Target, an HPt domain-containing protein from the Terrabacteria group (possibly a single domain of it): MDREQQVKLNFLEEAEAYYDRMESALLGGRQGDGDASNLDEVLRAAHSIKGGAAMMGFTPLSRVAHRLEDFLKILRARHGLAPLATDLETLLLQGVDSLRRVNQQHRLGRVVEESWLEREVYPPLRH

Starting nanobody: QVQLVESGGGLVQAGGSLRLSCAASGYTDDIDNMGWFRQAPGKEREGVAAMLYYFNSALYADSVKGRFTISRDKGKNTVYLQMDSLKPEDTATYYCAADVLDSDGDGWDHWGQGTQVTVSS

Folding the sequences together gives this model.
């Protein structure tokens, strides 16, 4: 058993809690004040996952977090403190699910291919 | 802009200890992660330890877990790397790095100049 693999698996296990916090922050924004702070929480969480995954060598996971971070920065720039439309909230929740899907592939020891990310994880173009 | 200054490097015998410090200045409110990387001659730079501020979590490379401890000063934007039970293979230039939220980069965008740690047998 490789000790380096054990440390990497521990990160992937801890990250499930990070995804839970992101999801809760997105859903909590529908309940009241702090819509801007909830977006900022999700953005900071995505940024932290990007950095942690990069340091631990989970490049596919880091790249999905990076894309989610970029999307959140665009939303912050366009919407500021305004409440999110339901369609945007749904897309963000799908982004968190994408992080979970890639995280699970890493936990299973699978190679995560860029073509798989482009087809199955990144949102398709619409319009 | 964020500036990072490392200190605390030096020469130490195997089994000894050193404490590295990294002081951040500038727009430090935007820092989300700080960490330590190292590069030995002829080797690629590798991650050593990081503090993920949002999650209040510390990460460690397997090679240093149990021997190194990352910590921070709540009153200042300073992180520390306590390095115990040092081995000759820990010899490297140690770099402090930071991730800032509003950077357009790929993360870990800000780097100090590095501090040398040499562990003699």

The site lay on the target's helices. It combined nonpolar side chains (Phe11, Tyr18, Met55), a stretch of small residues (Ser48, Gly51, Gly52) and polar or basic groups (Arg21, Arg44, His47, Lys73). All three nanobody CDRs and part of the framework made contact. Numbering is sequential along each chain, and every mutation is in the nanobody. All structures and outcomes were computed, with no binding measured in the laboratory.

## Variant 1

Ser57→Thr altered a CDR2 residue that hydrogen-bonded to target Tyr18. Computed binding was essentially unchanged, and serine stayed. Threonine made the same bond, its extra methyl group apparently adding little.

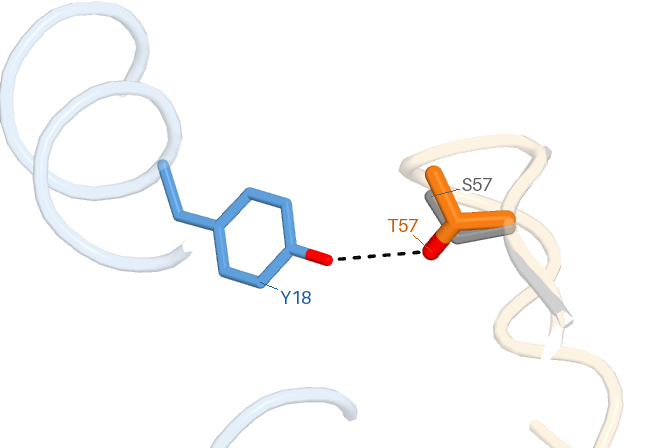
Ser57→Thr beside target Tyr18, with the old side chain gray, the new one orange and the target blue. Each close-up shows one of several predicted models, with close polar atoms joined by dashes; the text goes by what most predictions agree on, which may be fewer bonds.

## Variant 2

Asp32→Thr replaced a CDR1 residue that formed a salt bridge with target Arg44 and lay against His47. Computed binding went up, making this the working design. Thr32 hydrogen-bonded to His47 and, through backbone, to Ser48, while nanobody Asp30 took over the salt bridge and Asp29 gained a backbone bond to Arg44. The loop probably benefited from adding hydrogen bonds without leaving the arginine unpaired.

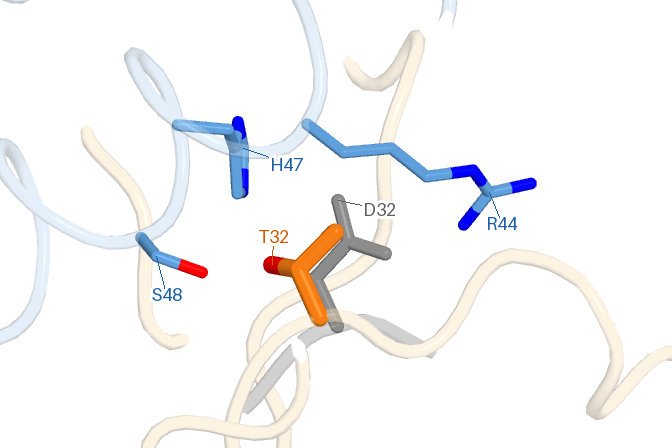
Asp32→Thr with target Arg44, His47 and Ser48.

## Variant 3

Phe55→Trp enlarged a CDR2 ring that rested against target Tyr18, Arg21, Ala45, Ser48 and Ile49. The mutation was computed to be strongly unfavorable and was dropped. No reliable complex emerged, perhaps because the indole was too large for this space.

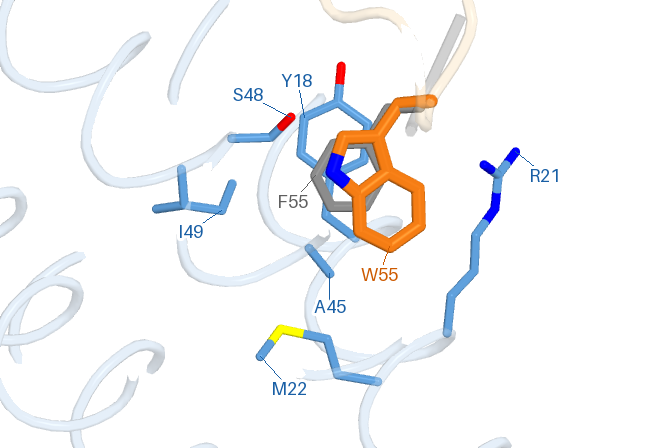
Phe55→Trp among target Tyr18, Arg21, Ala45, Ser48 and Ile49.

## Variant 4

Thr32→Phe/Tyr54→Leu/Asp102→Gly changed all three CDRs. Thr32 had bonded to target His47 and Ser48, and Asp102 had paired with Arg76. Tyr54 had contacted Arg21, Glu41, Arg44 and Ala45, with a backbone bond to Arg21. The variant came out far behind in the prediction and was discarded. Its placement was uncertain, and the loss could not be assigned to one mutation.

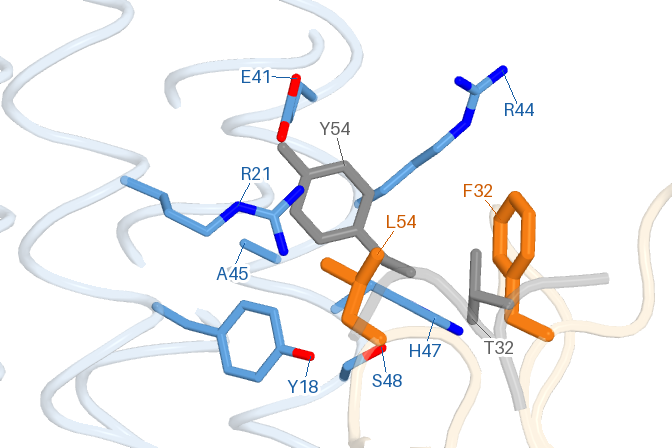
Tyr54→Leu and Thr32→Phe near target Arg21, Arg44, His47 and Ser48.

## Variant 5

Tyr54→Leu/Phe55→Leu/Leu101→Trp/Trp108→Glu changed both CDR2 rings and two CDR3 residues. Leu101 had touched target Leu43, Arg44 and His47, while Trp108 had covered Gly51 and Met55 and bonded to the Gly51 backbone. Computed binding fell sharply, so none was kept. The model found no convincing arrangement; placing a charge against a nonpolar patch was one possible cause.

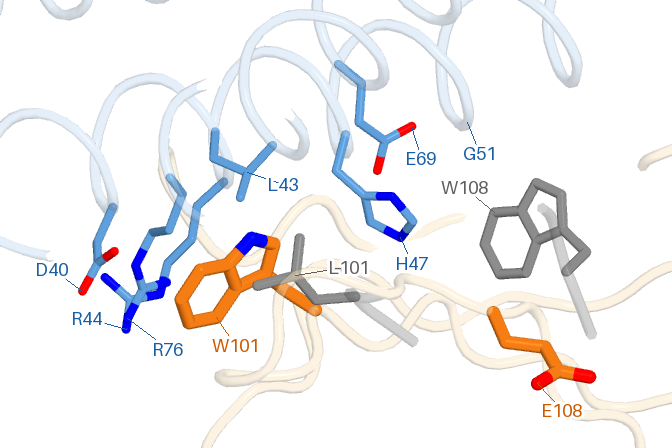
Leu101→Trp and Trp108→Glu near target Leu43, Arg44, His47 and Gly51.

## Variant 6

In Asn33→Gln/Ala50→Tyr/Asp106→Ser, the original residues had respectively hydrogen-bonded to target Ser48, contacted Met55 and grazed Lys50. This variant was predicted to bind far more weakly and was set aside. Its binding mode was unresolved. Tyrosine may have crowded the space that alanine occupied, though that mutation was never isolated.

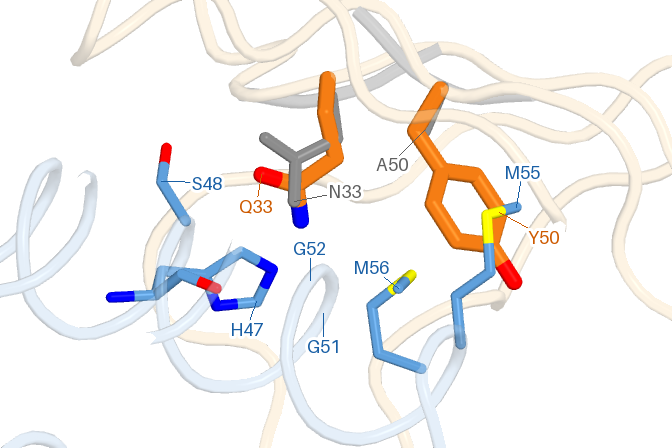
Asn33→Gln and Ala50→Tyr, superimposed on the earlier design's pose, near target Ser48, Gly51 and Met55.

## Variant 7

Tyr54→Leu alone removed the ring lying against target Arg21, Glu41, Arg44 and Ala45. It underperformed badly in silico, and tyrosine remained. No dependable complex was obtained, suggesting that, with these neighboring nanobody residues, leucine could not replace the ring's broad contact.

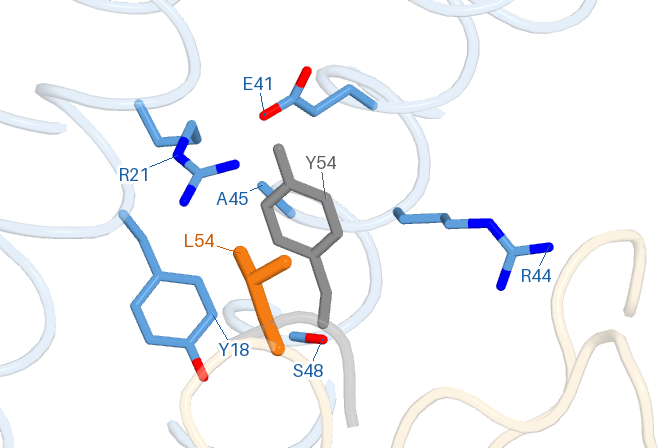
Tyr54→Leu with target Arg21, Glu41, Arg44 and Ala45.

## Variant 8

Asp29→Asn/Thr32→Phe/Tyr54→Leu/Phe55→Leu altered the CDR1 residues bonded to target Arg44, His47 and Ser48, along with both CDR2 rings. Computed binding went down steeply, and the working design stood. The complex was again poorly defined. Tyr54→Leu had been damaging by itself in this background, so little could be learned about its companions.

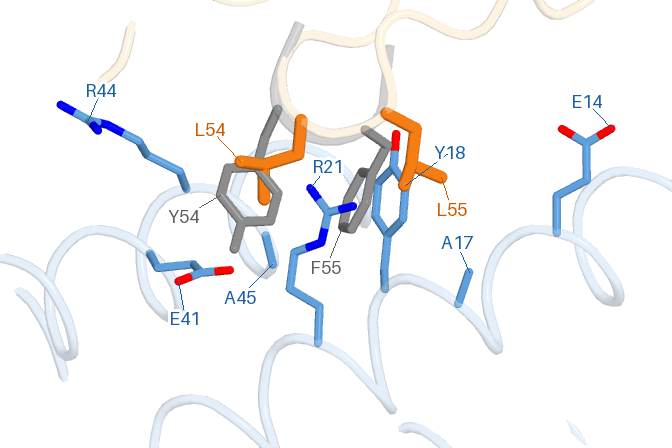
Tyr54→Leu and Phe55→Leu near target Tyr18, Arg21, Arg44 and Ala45.

## Variant 9

Gly105→Leu added a side chain where CDR3 only brushed target Lys50 and His66. The prediction was about level, and glycine was retained. Leucine merely skimmed Lys50, apparently finding little surface to bury.

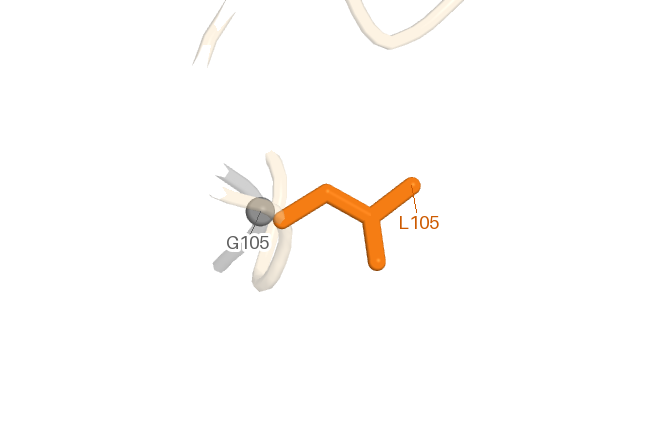
Gly105→Leu, with no target residue near enough to be drawn.

## Variant 10

Tyr54→Phe/Phe55→Leu/Ser57→Thr reworked the CDR2 segment facing target Tyr18, Arg21 and Ala45. The combination outperformed the working design in silico and replaced it. Phe54 lost the backbone bond to Arg21 but kept the packing and reached Tyr18. Leu55 settled against Ala17, Tyr18 and Arg21, and Thr57 added contact with Glu14 while still bonding to Tyr18. Since Ser57→Thr alone had been neutral, the gain probably involved joint repacking around target Tyr18.

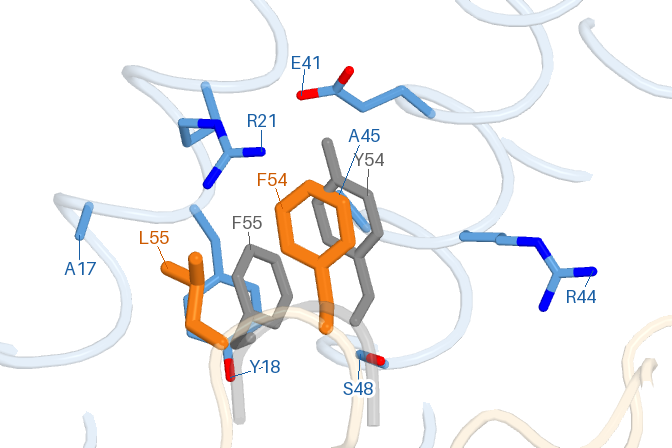
Tyr54→Phe and Phe55→Leu with target Ala17, Tyr18, Arg21 and Ala45.

## Variant 11

Asn33→Tyr/Phe54→Leu/Ala58→Ile/Leu101→Ile came next. Asn33 had bonded to target Ser48, Phe54 had spanned Tyr18 to Ala45, and Ala58 had lacked a steady partner. Leu101 had touched Leu43, Arg44 and His47, with a backbone bond to Lys73. The variant was predicted to bind more tightly and became the working design.

Tyr33 lay across His47, Ser48 and Gly51, where small residues plausibly left room for a ring. Leu54 held Tyr18, Arg44 and Ala45, Ile101 kept its predecessor's packing, and Ile58 made no lasting contact. Nanobody Asp104 gained a salt bridge to Lys73 and, like Asp106, a bond to His66, while the links from Asp29 and Asp30 to Arg44 disappeared. No single mutation could be credited, but leucine at 54 was now accommodated, suggesting that its effect depended on the surrounding residues.

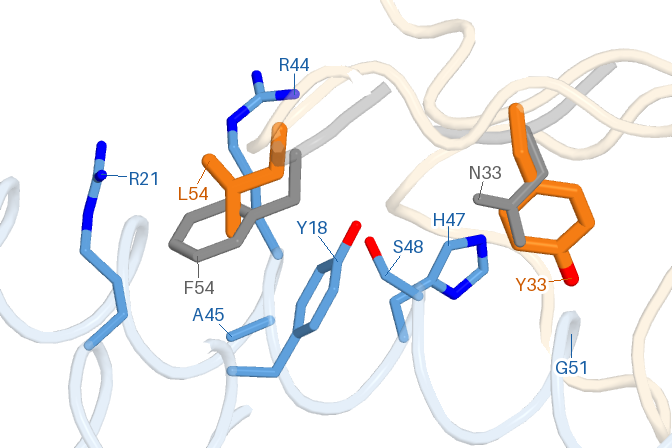
Phe54→Leu and Asn33→Tyr with target Tyr18, Arg44, His47, Ser48 and Gly51.

## Variant 12

Ser103→Tyr/Asp104→Glu/Gly107→Val/Trp108→Leu remodeled CDR3. Ser103 and Asp104 had engaged target Lys73, Asp104 also His66, Gly107 had brushed Lys50, and Trp108 had covered Gly51 and Met55. The set was computed to be highly unfavorable and was rejected. No trustworthy placement resulted. Leucine could not supply the indole's hydrogen bond, and the other changes may have distorted the loop.

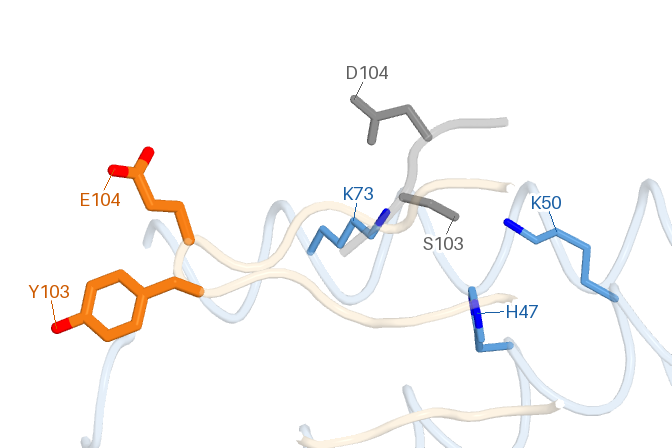
Ser103→Tyr and Asp104→Glu, overlaid on the earlier design's pose, near target His47, Lys50 and Lys73.

## Variant 13

Leu52→Tyr/Leu59→Gln/Asp99→Tyr/Asp102→Glu replaced residues contacting, in order, target Tyr18, Phe11 and Met56, His47, and Arg76. Computed binding dropped heavily, and nothing was carried forward. The model could not settle on a complex. Added bulk or a polar amide against Phe11 might have contributed.

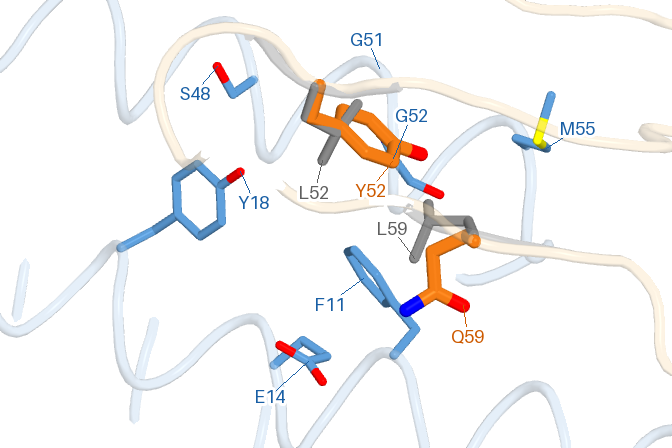
Leu52→Tyr and Leu59→Gln, placed on the earlier design's pose, near target Phe11, Tyr18 and Met55.

## Variant 14

Tyr33→Met/Asp104→Leu/Gly107→Arg changed the ring over target His47, Ser48 and Gly51, the aspartate engaging His66 and Lys73, and the glycine near Lys50. The variant finished far behind in the prediction and was dropped. Met33 kept the same partners, but Leu104 and Arg107 found no steady ones, and nanobody Trp108 lost contact with Met55. Removing an acid and adding a base near target lysines may have been costly, although methionine could also have packed less well.

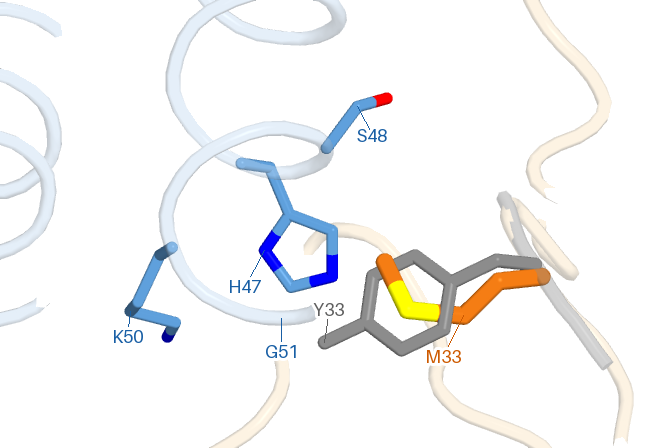
Tyr33→Met with target His47, Ser48, Lys50 and Gly51.

## Variant 15

Ile101→Leu restored the original residue against target Leu43, Arg44 and His47. Computed binding hardly moved, and isoleucine stayed. The contacts were the same, so either branched side chain seemed adequate.

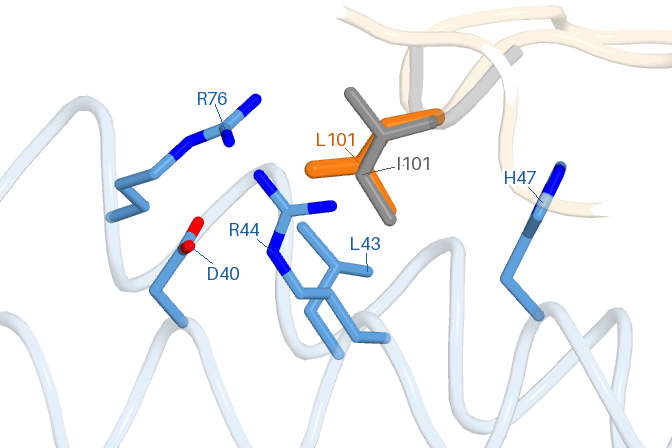
Ile101→Leu with target Leu43, Arg44 and His47.

## Variant 16

Leu52→Tyr alone changed a CDR2 residue resting on target Tyr18. It was predicted to bind much more weakly, and leucine was kept. No credible complex formed, possibly because the ring was too large. This mutation could by itself have accounted for the outcome of variant 13.

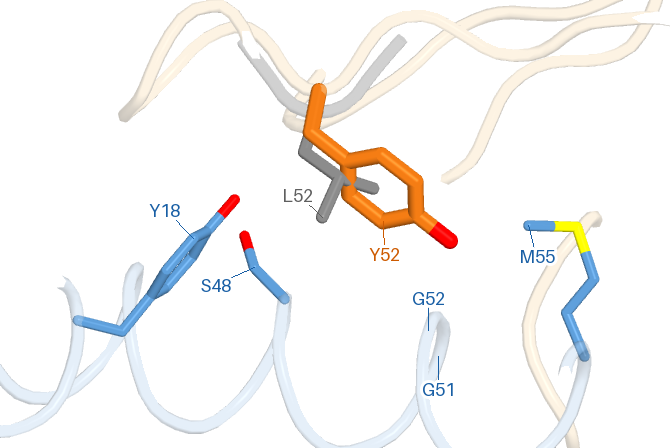
Leu52→Tyr near target Tyr18, Ser48, Gly52 and Met55.

## The final design

Variant 11 was the best overall, far ahead of the start in the prediction and with a confidently modelled interface. It carried Asp32→Thr/Asn33→Tyr/Tyr54→Leu/Phe55→Leu/Ser57→Thr/Ala58→Ile/Leu101→Ile.

Final sequence: QVQLVESGGGLVQAGGSLRLSCAASGYTDDITYMGWFRQAPGKEREGVAAMLYLLNTILYADSVKGRFTISRDKGKNTVYLQMDSLKPEDTATYYCAADVIDSDGDGWDHWGQGTQVTVSS

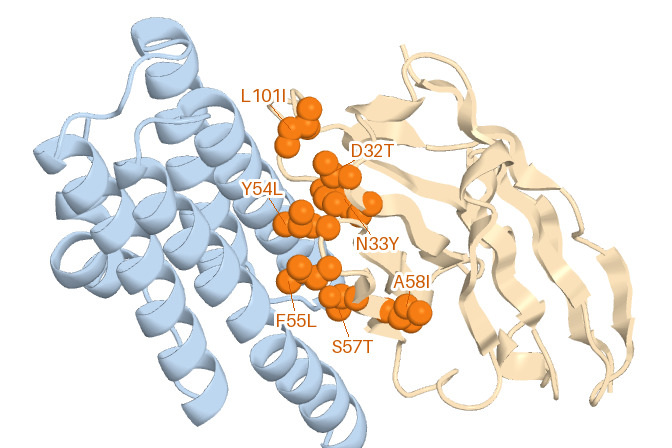
The final complex, with the target pale blue, the nanobody pale orange and the mutated side chains as orange spheres.

The predictions favored medium-sized nonpolar side chains at nanobody positions 52, 54 and 55 around target Tyr18, with a hydroxyl at 57 bonding to it. They favored Thr32 against His47 and, as part of a combination, Tyr33 over Ser48 and Gly51. Either leucine or isoleucine suited position 101. Nanobody Phe37, Ala50, Leu59 and Trp108 covered the target's Phe11, Met55 and Met56 patch, while Asp62, Asp102 and Asp104 paired with target Arg3, Arg76 and Lys73.

The predictions disfavored tyrosine at 52, tryptophan at 55, and leucine at 54 without accompanying changes. Replacing Trp108, Asp102 or Asp104 also appeared risky, although that evidence came only from combined mutations.